# Designing a nanobody against a VanZ family protein

The target is a VanZ family protein from Alkalicoccus.

Target sequence: MKTIVTSWALVLAWMGLIFYFSHQPGDRSGEMSSGVLQALTALLPFEPSETFHFLLRKSAHFTVYAVLGILLLRALKLHASGKKAVAWALLISCLYAVSDEYHQTFIPGRSGEVGDVLIDTVGAGSGILVYIGVRRLLKRQN

Starting nanobody, numbered sequentially rather than by an antibody scheme: EVQLVESGGGLVQAGGSLRLSCVASGITLEGLQHAWYRQPPGNERDWVATIGDVLKNYADSVKGRFTVSRDNAKNTLYLQMNSLEPEDTATYYCWDGDYGIWGQGTLVTVSS

The predicted pose of the binder on its target:
């Protein structure tokens, strides 16, 4: 009972966070991204290249959906077999990414990016694989 | 250094057309989100149009009259403005969503 509630609460909270940032108007979203990027690059001993800048911004998409994939898998394993839970976690992550980009077409200053759905889905899949690997290692220690 | 430089503004009669250009240096425009904004005299800056990797979005006031596009080979963002009205008079700015950087602006004046 408590584990089911906490697992789904984390999924919903994370989805809500993703929605909050996607709901911001284009210029405000750009200001928030620029501020975060400036803070991170201030820790570097060098001037970042254009490629590094691009990768840093896309890694946020990857990482956020990696976390979502892990949270979804943990919640879905309470209801379905391991293989089915993985399949649903990835499918729901992909569908959420599609809905998120579609939502952005209604936000002033934003247009949605189809390429981001691919990055998000790969991120979710990567997160799921890492989680499974860590869980297998912990089982062997027992 | 990342810079966005707009050009193509000028004086045009109502019903006329103009094409604005925004040449980027220090960044690559391909596959990224970029936009046009405008600031009418004495007013706040308003969103006009956004182009992402594939999708485009427009303000209601310009739908059907303005078209945003990008030429990746020239690293240039365009705004084709047709059926211009006096209320389209503004300074038009190019904006980059990744770096949060604005161009210097190009003035468009539409006379009646």

All structures and outcomes here are computed predictions, and none has been confirmed by experiment.

## CDR3 and the base of CDR2

What follows from swapping Gly97 to Trp and Tyr99 to Asn in the binder's CDR3? Predicted binding is weaker, and no reliable pose emerges. Gly97 only grazes the target's Gly30 and Arg57, while Tyr99 hydrogen-bonds to the target's Ser34 and His53 and packs against the latter. Either crowding by tryptophan or loss of the tyrosine ring could be responsible.

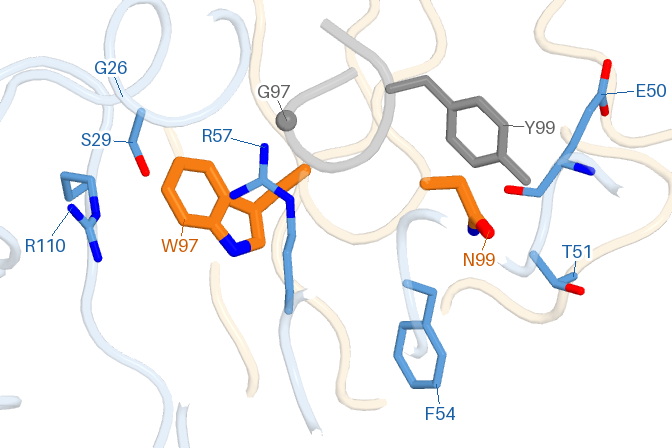
Gly97 to Trp and Tyr99 to Asn near target Phe54 and Arg57, with old side chains gray, new ones orange and target residues blue. These views use one predicted model apiece and draw its polar contacts as dashes; the description keeps to bonds found in a majority of the models.

How does the binder fare with Thr50 to Asp in CDR2 and Asp98 to Lys in CDR3? The result is a large predicted loss, with no dependable placement. Thr50 hydrogen-bonds to the target's Gly109 backbone, and Asp98 forms a salt bridge with the target's Arg57. Aspartate may put charge in a snug site, and lysine may repel the arginine.

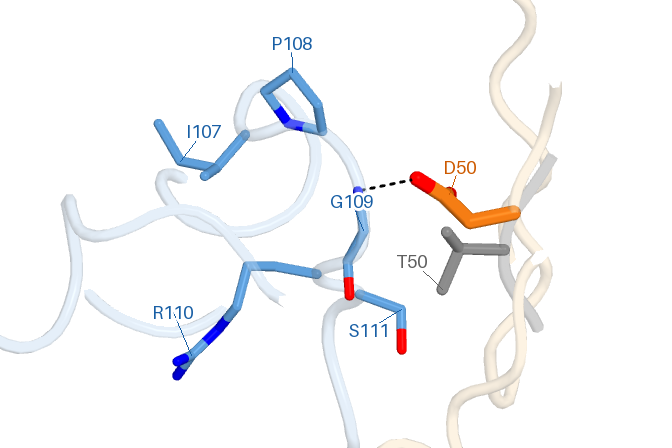
Thr50 to Asp beside target Gly109, Arg110 and Ser111.

## CDR2 along the target's Ser111 loop

What about Gly52 to Val with Asp53 to Gly in the binder's CDR2? The pair is predicted to be very harmful, leaving the pose uncertain. The Gly52 backbone bonds to the target's Ser111, and Asp53, despite the like charge of target Glu113 nearby, bonds to the target backbone at Val114 and Gly115. Valine may crowd the loop, while glycine removes a hydrogen-bonding side chain.

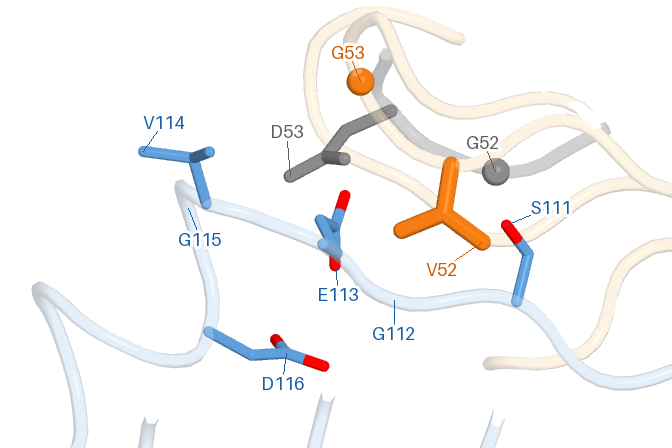
Gly52 to Val and Asp53 to Gly along target Ser111 through Asp116.

And Gly52 to Thr with Lys56 to Thr, also in CDR2? Predicted binding is again much weaker, without a trustworthy pose. The binder's Lys56 only brushes target Ser111, so added bulk at position 52 seems the likelier cause, though this pair cannot establish that.

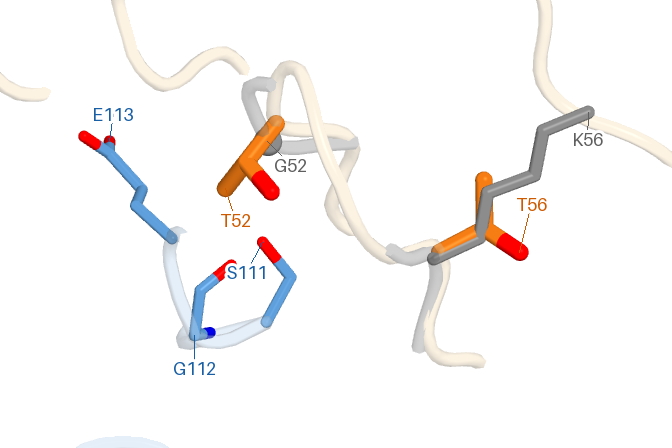
Gly52 to Thr and Lys56 to Thr, laid onto the earlier design's pose, near target Ser111, Gly112 and Glu113.

## Across the three binding loops

What happens with Gly26 to Lys in the binder's CDR1 and Gly97 to Asp in CDR3? The swaps are predicted to be harmless but bring no gain, and are not kept. Gly26 skims target Glu50, while Lys26 makes no lasting contact. Asp97 gains a salt bridge and a backbone hydrogen bond with target Arg57. Meanwhile, binder Thr28 loses its bonds to Glu50 and binder Leu32 leaves target Phe54, perhaps cancelling the benefit.

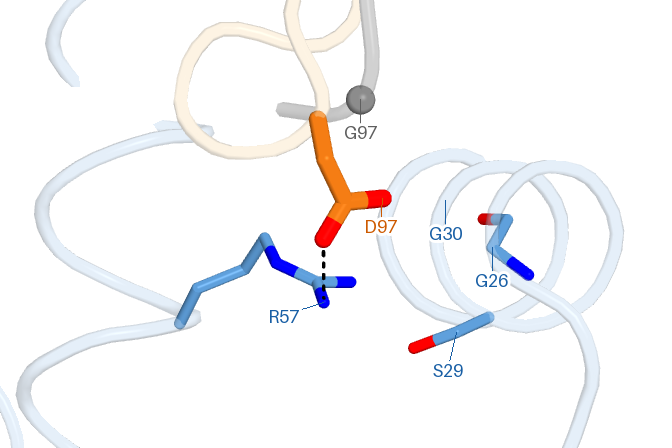
Gly97 to Asp near target Gly30 and Arg57.

What does Thr50 to Tyr do on its own in CDR2? It produces a large predicted loss, and the binder cannot be placed with confidence. Threonine nestles against target Gly109, Arg110 and Ser111, a space probably too tight for an aromatic ring.

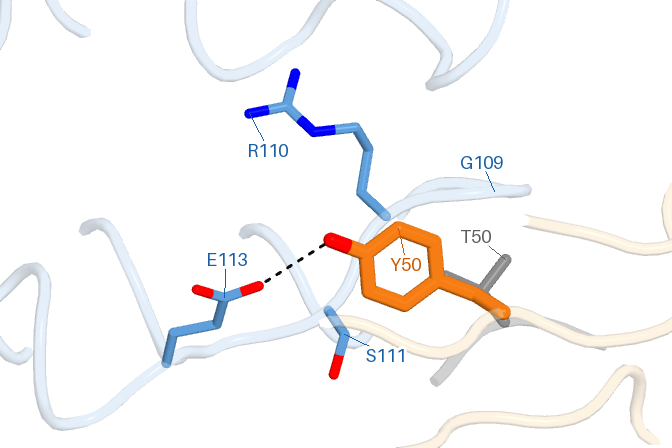
Thr50 to Tyr beside target Gly109, Arg110, Ser111 and Glu113.

How do Leu32 to Tyr in CDR1 and Thr50 to Ser in CDR2 compare? Predicted binding is about unchanged, so the starting design stays. Tyrosine rests on target Phe54 as leucine does, and serine preserves the bond to the target's Gly109 backbone. A small, neutral hydroxyl side chain appears to suit position 50.

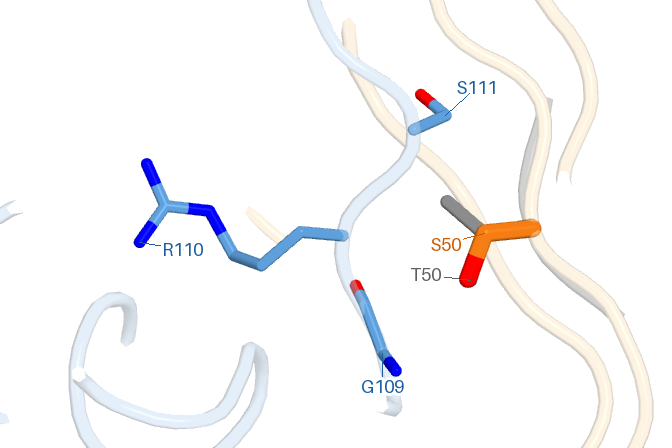
Thr50 to Ser beside target Gly109, Arg110 and Ser111.

What is the effect of Gly100 to Asn in the binder's CDR3? It gives a predicted gain and becomes the best design so far. Glycine hardly reaches the target, whereas asparagine's amide bonds to target Ser34 and the Gly30 backbone, and the residue packs against target His53. Binder Asp98 also gains a salt bridge with target Lys58. Together these seem to outweigh lost CDR1 contacts at Thr28 and Leu32.

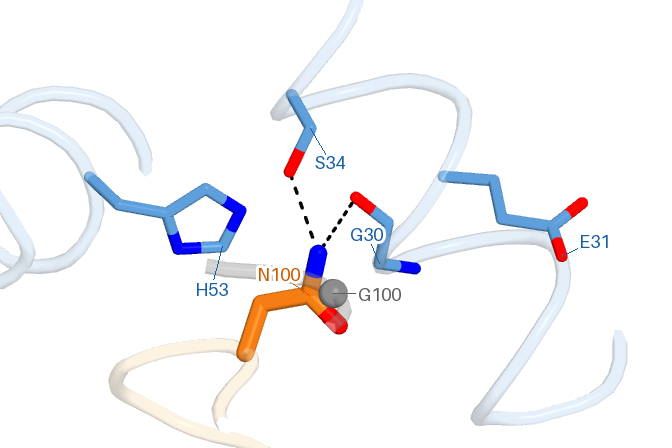
Gly100 to Asn among target Gly30, Glu31, Ser34 and His53.

With Asn100 in place, what comes of His34 to Thr in CDR1 and Val54 to Phe in CDR2? Predicted binding is stronger, and both swaps are carried forward. Binder position 34 has no steady target contact either way. Val54 has none in the best design so far, but the larger phenylalanine reaches target Val114. That hydrophobic packing is a plausible cause, although an indirect effect of Thr34 remains possible.

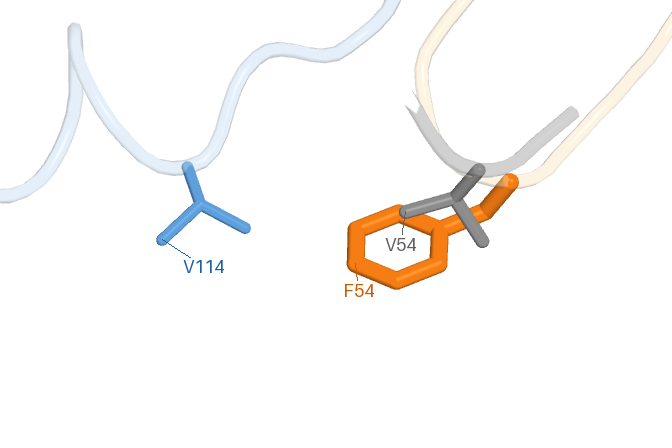
Val54 to Phe beside target Val114.

## CDR2 and its neighboring loops

How does the binder respond to Asp53 to Ala in CDR2 and Trp95 to Asp in CDR3? The predicted loss is large, and no convincing pose remains. Alanine cannot supply Asp53's side-chain bond to the target's Val114 backbone. Trp95 covers target Gly26, Asp27 and Gly109, so aspartate would remove a broad packing surface and bring like charge toward Asp27.

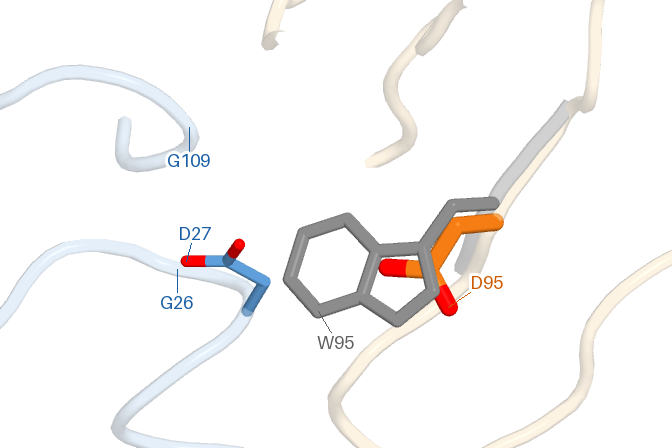
Trp95 to Asp near target Gly26, Asp27 and Gly109.

What about Gly52 to Tyr in CDR2 with Gly97 to Leu in CDR3? Predicted binding is far weaker. Both glycines make only glancing contact, whereas tyrosine packs against target Gly112 and Glu113, and leucine against target Arg57. However, binder Thr50 and Asp53 lose their bonds to the target backbone, suggesting that the extra bulk pries CDR2 away.

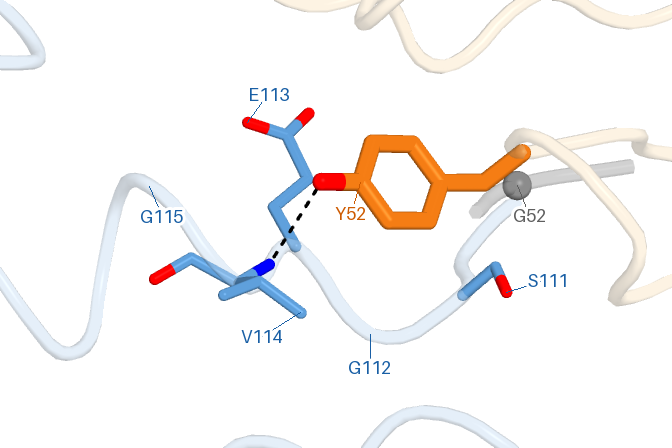
Gly52 to Tyr along target Ser111 through Gly115.

What results from Leu32 to Asn in CDR1 and Leu55 to Gly in CDR2? The variant shows a large predicted gain and becomes the best design so far. Binder position 32 only skims target Phe54 and Glu113 before and after, and Gly55 gives up leucine's packing on target Thr105. Yet the backbone of binder Asp53 now bonds to target Gly112 and Glu113. Glycine's flexibility may let CDR2 settle closer, though neither swap is tested alone.

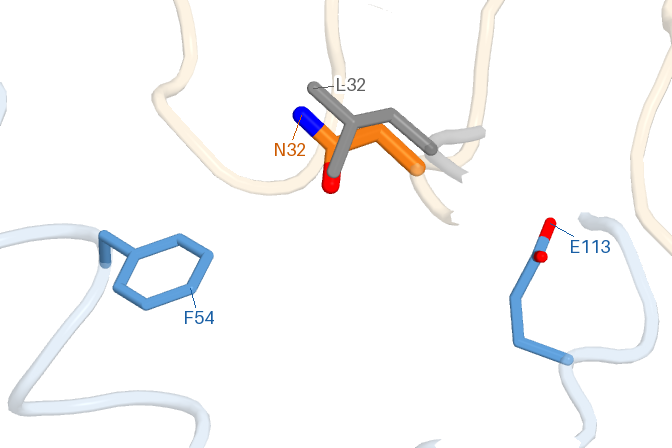
Leu32 to Asn near target Phe54 and Glu113.

On this design, how do Gly52 to Val in CDR2 and Asp98 to Asn in CDR3 fare? They are predicted to be very harmful, with no clear pose. Valine adds bulk where glycine skims target Ser111 through Glu113. Asparagine keeps roughly the shape of Asp98 but lacks the charge for its salt bridge with target Lys58. Either could account for the loss.

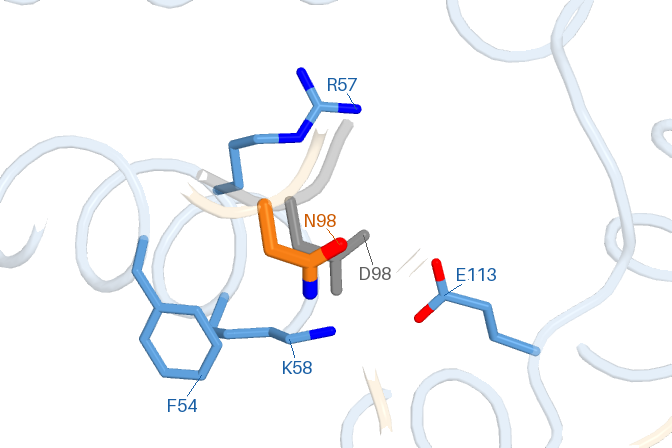
Asp98 to Asn near target Phe54, Arg57, Lys58 and Glu113.

What does Gly52 to Lys do alone in CDR2? Predicted binding is much weaker. Lysine packs against target Glu113 and forms a salt bridge with target Asp116, but it also approaches the like charge of target Lys58. The pose shifts, and binder Gln33 loses its bonds to target Arg110 and Ser111. Every replacement of Gly52 accompanies a large loss, suggesting that this pose has little room for a side chain there.

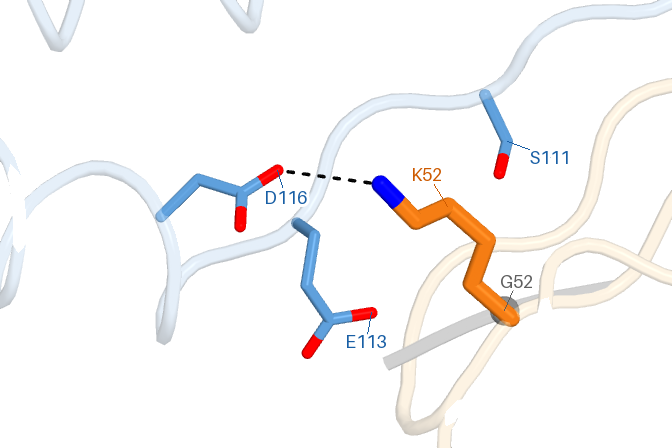
Gly52 to Lys near target Ser111, Glu113 and Asp116, with the old binder laid onto the variant's pose.

## CDR3 against the target's helices

What follows from Trp95 to Thr and Asp98 to Lys in the binder's CDR3? A large predicted loss follows, and the placement becomes unreliable. Threonine is probably too small to cover target Gly26, Asp27 and Gly109, while lysine would put positive charge beside target Lys58, the aspartate's former partner.

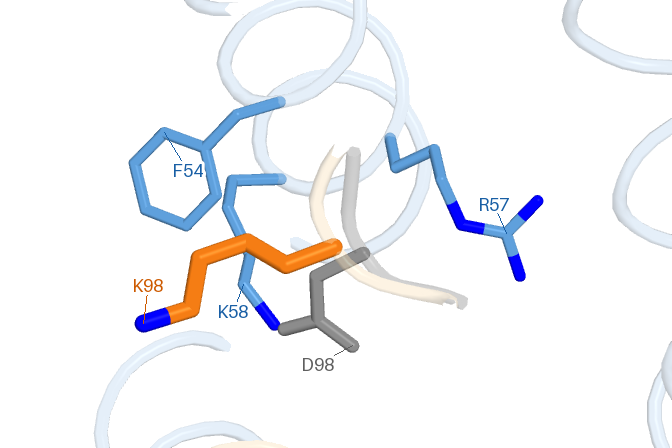
Asp98 to Lys near target Phe54, Arg57 and Lys58.

And Trp95 to Asp with Tyr99 to Phe in the same loop? Predicted binding is far weaker, with no settled pose. Tyr99 now packs against target Glu50, Thr51 and Phe54, which phenylalanine could plausibly do too. Suspicion therefore falls on losing the tryptophan, although no variant changes it alone.

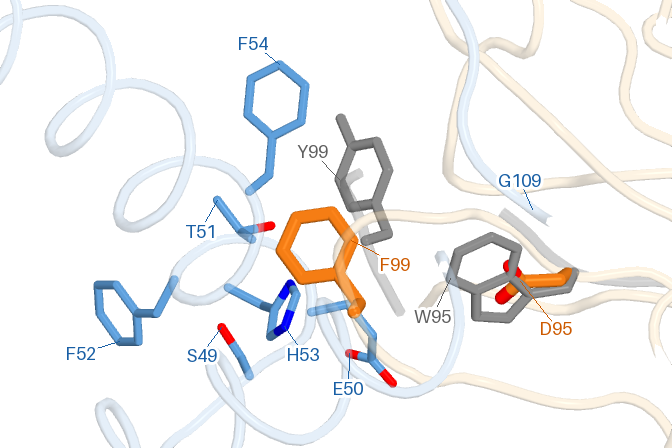
Trp95 to Asp and Tyr99 to Phe, laid onto the earlier design's pose, near target Glu50, Thr51, Phe54 and Gly109.

What happens with Thr34 to Val in CDR1 and Asn100 to Gly in CDR3? Predicted binding holds about level, and neither swap is kept. Binder position 34 still lacks steady contact, and glycine forfeits asparagine's bonds to target Gly30 and Ser34. The contacts do not explain why this costs so little. Asn100 may matter less now, or valine may compensate.

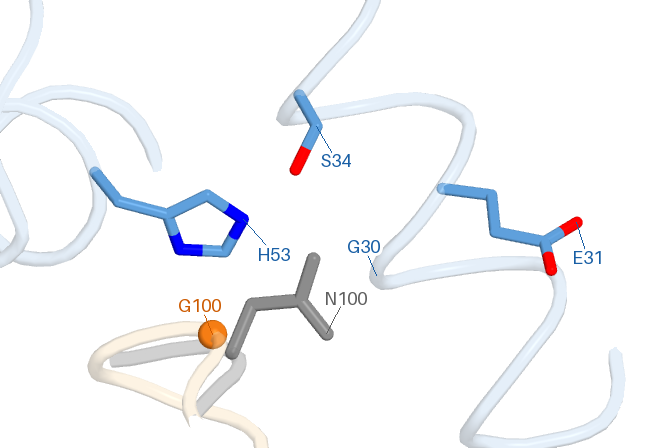
Asn100 to Gly among target Gly30, Glu31, Ser34 and His53.

## What the target wants from a binder

The best design overall carries Leu32 to Asn, His34 to Thr, Val54 to Phe, Leu55 to Gly and Gly100 to Asn. Its predicted binding is far stronger than the starting design's, and its interface is modelled with confidence.

Final sequence: EVQLVESGGGLVQAGGSLRLSCVASGITLEGNQTAWYRQPPGNERDWVATIGDFGKNYADSVKGRFTVSRDNAKNTLYLQMNSLEPEDTATYYCWDGDYNIWGQGTLVTVSS

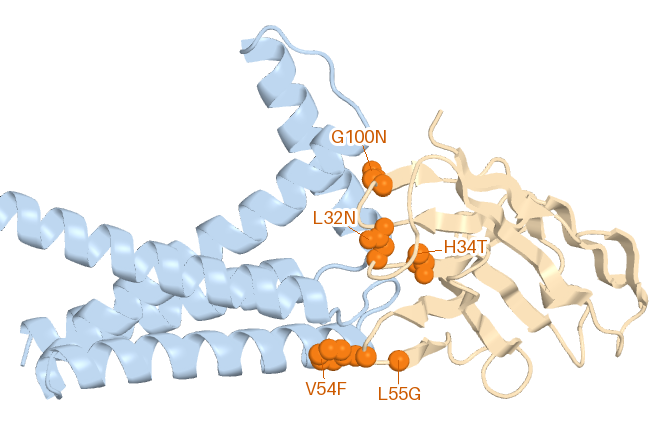
The final complex, with the target pale blue, the binder pale orange and side chains that differ from the start as orange spheres.

The predictions favor a CDR2 that lies close along the target from Gly109 to Val114 and bonds to its backbone. In the binder, that means a small hydroxyl side chain at 50, glycine at 52 and a hydrogen-bond acceptor such as aspartate at 53. They also favor Phe54, which packs against target Glu101, Tyr102, Thr105 and Val114, alongside Gly55 and CDR1's Asn32 and Thr34, though these arrive in pairs.

In CDR3, they favor a broad aromatic at 95 over target Gly26 and Asp27, an acid at 98 facing target Lys58, and a ring at 99 against target Phe54, all inferred from paired swaps. Asparagine at 100 is predicted to help initially but may be dispensable later. The binder's Gln33, Tyr37 and Trp47 also contact the target but are never varied.

The predictions argue most directly against bulk at binder positions 50 and 52, and less directly against shrinking Trp95, removing Asp98's negative charge or placing a large hydrophobic residue at 97. They favor new contacts that leave CDR2's close fit to the target intact.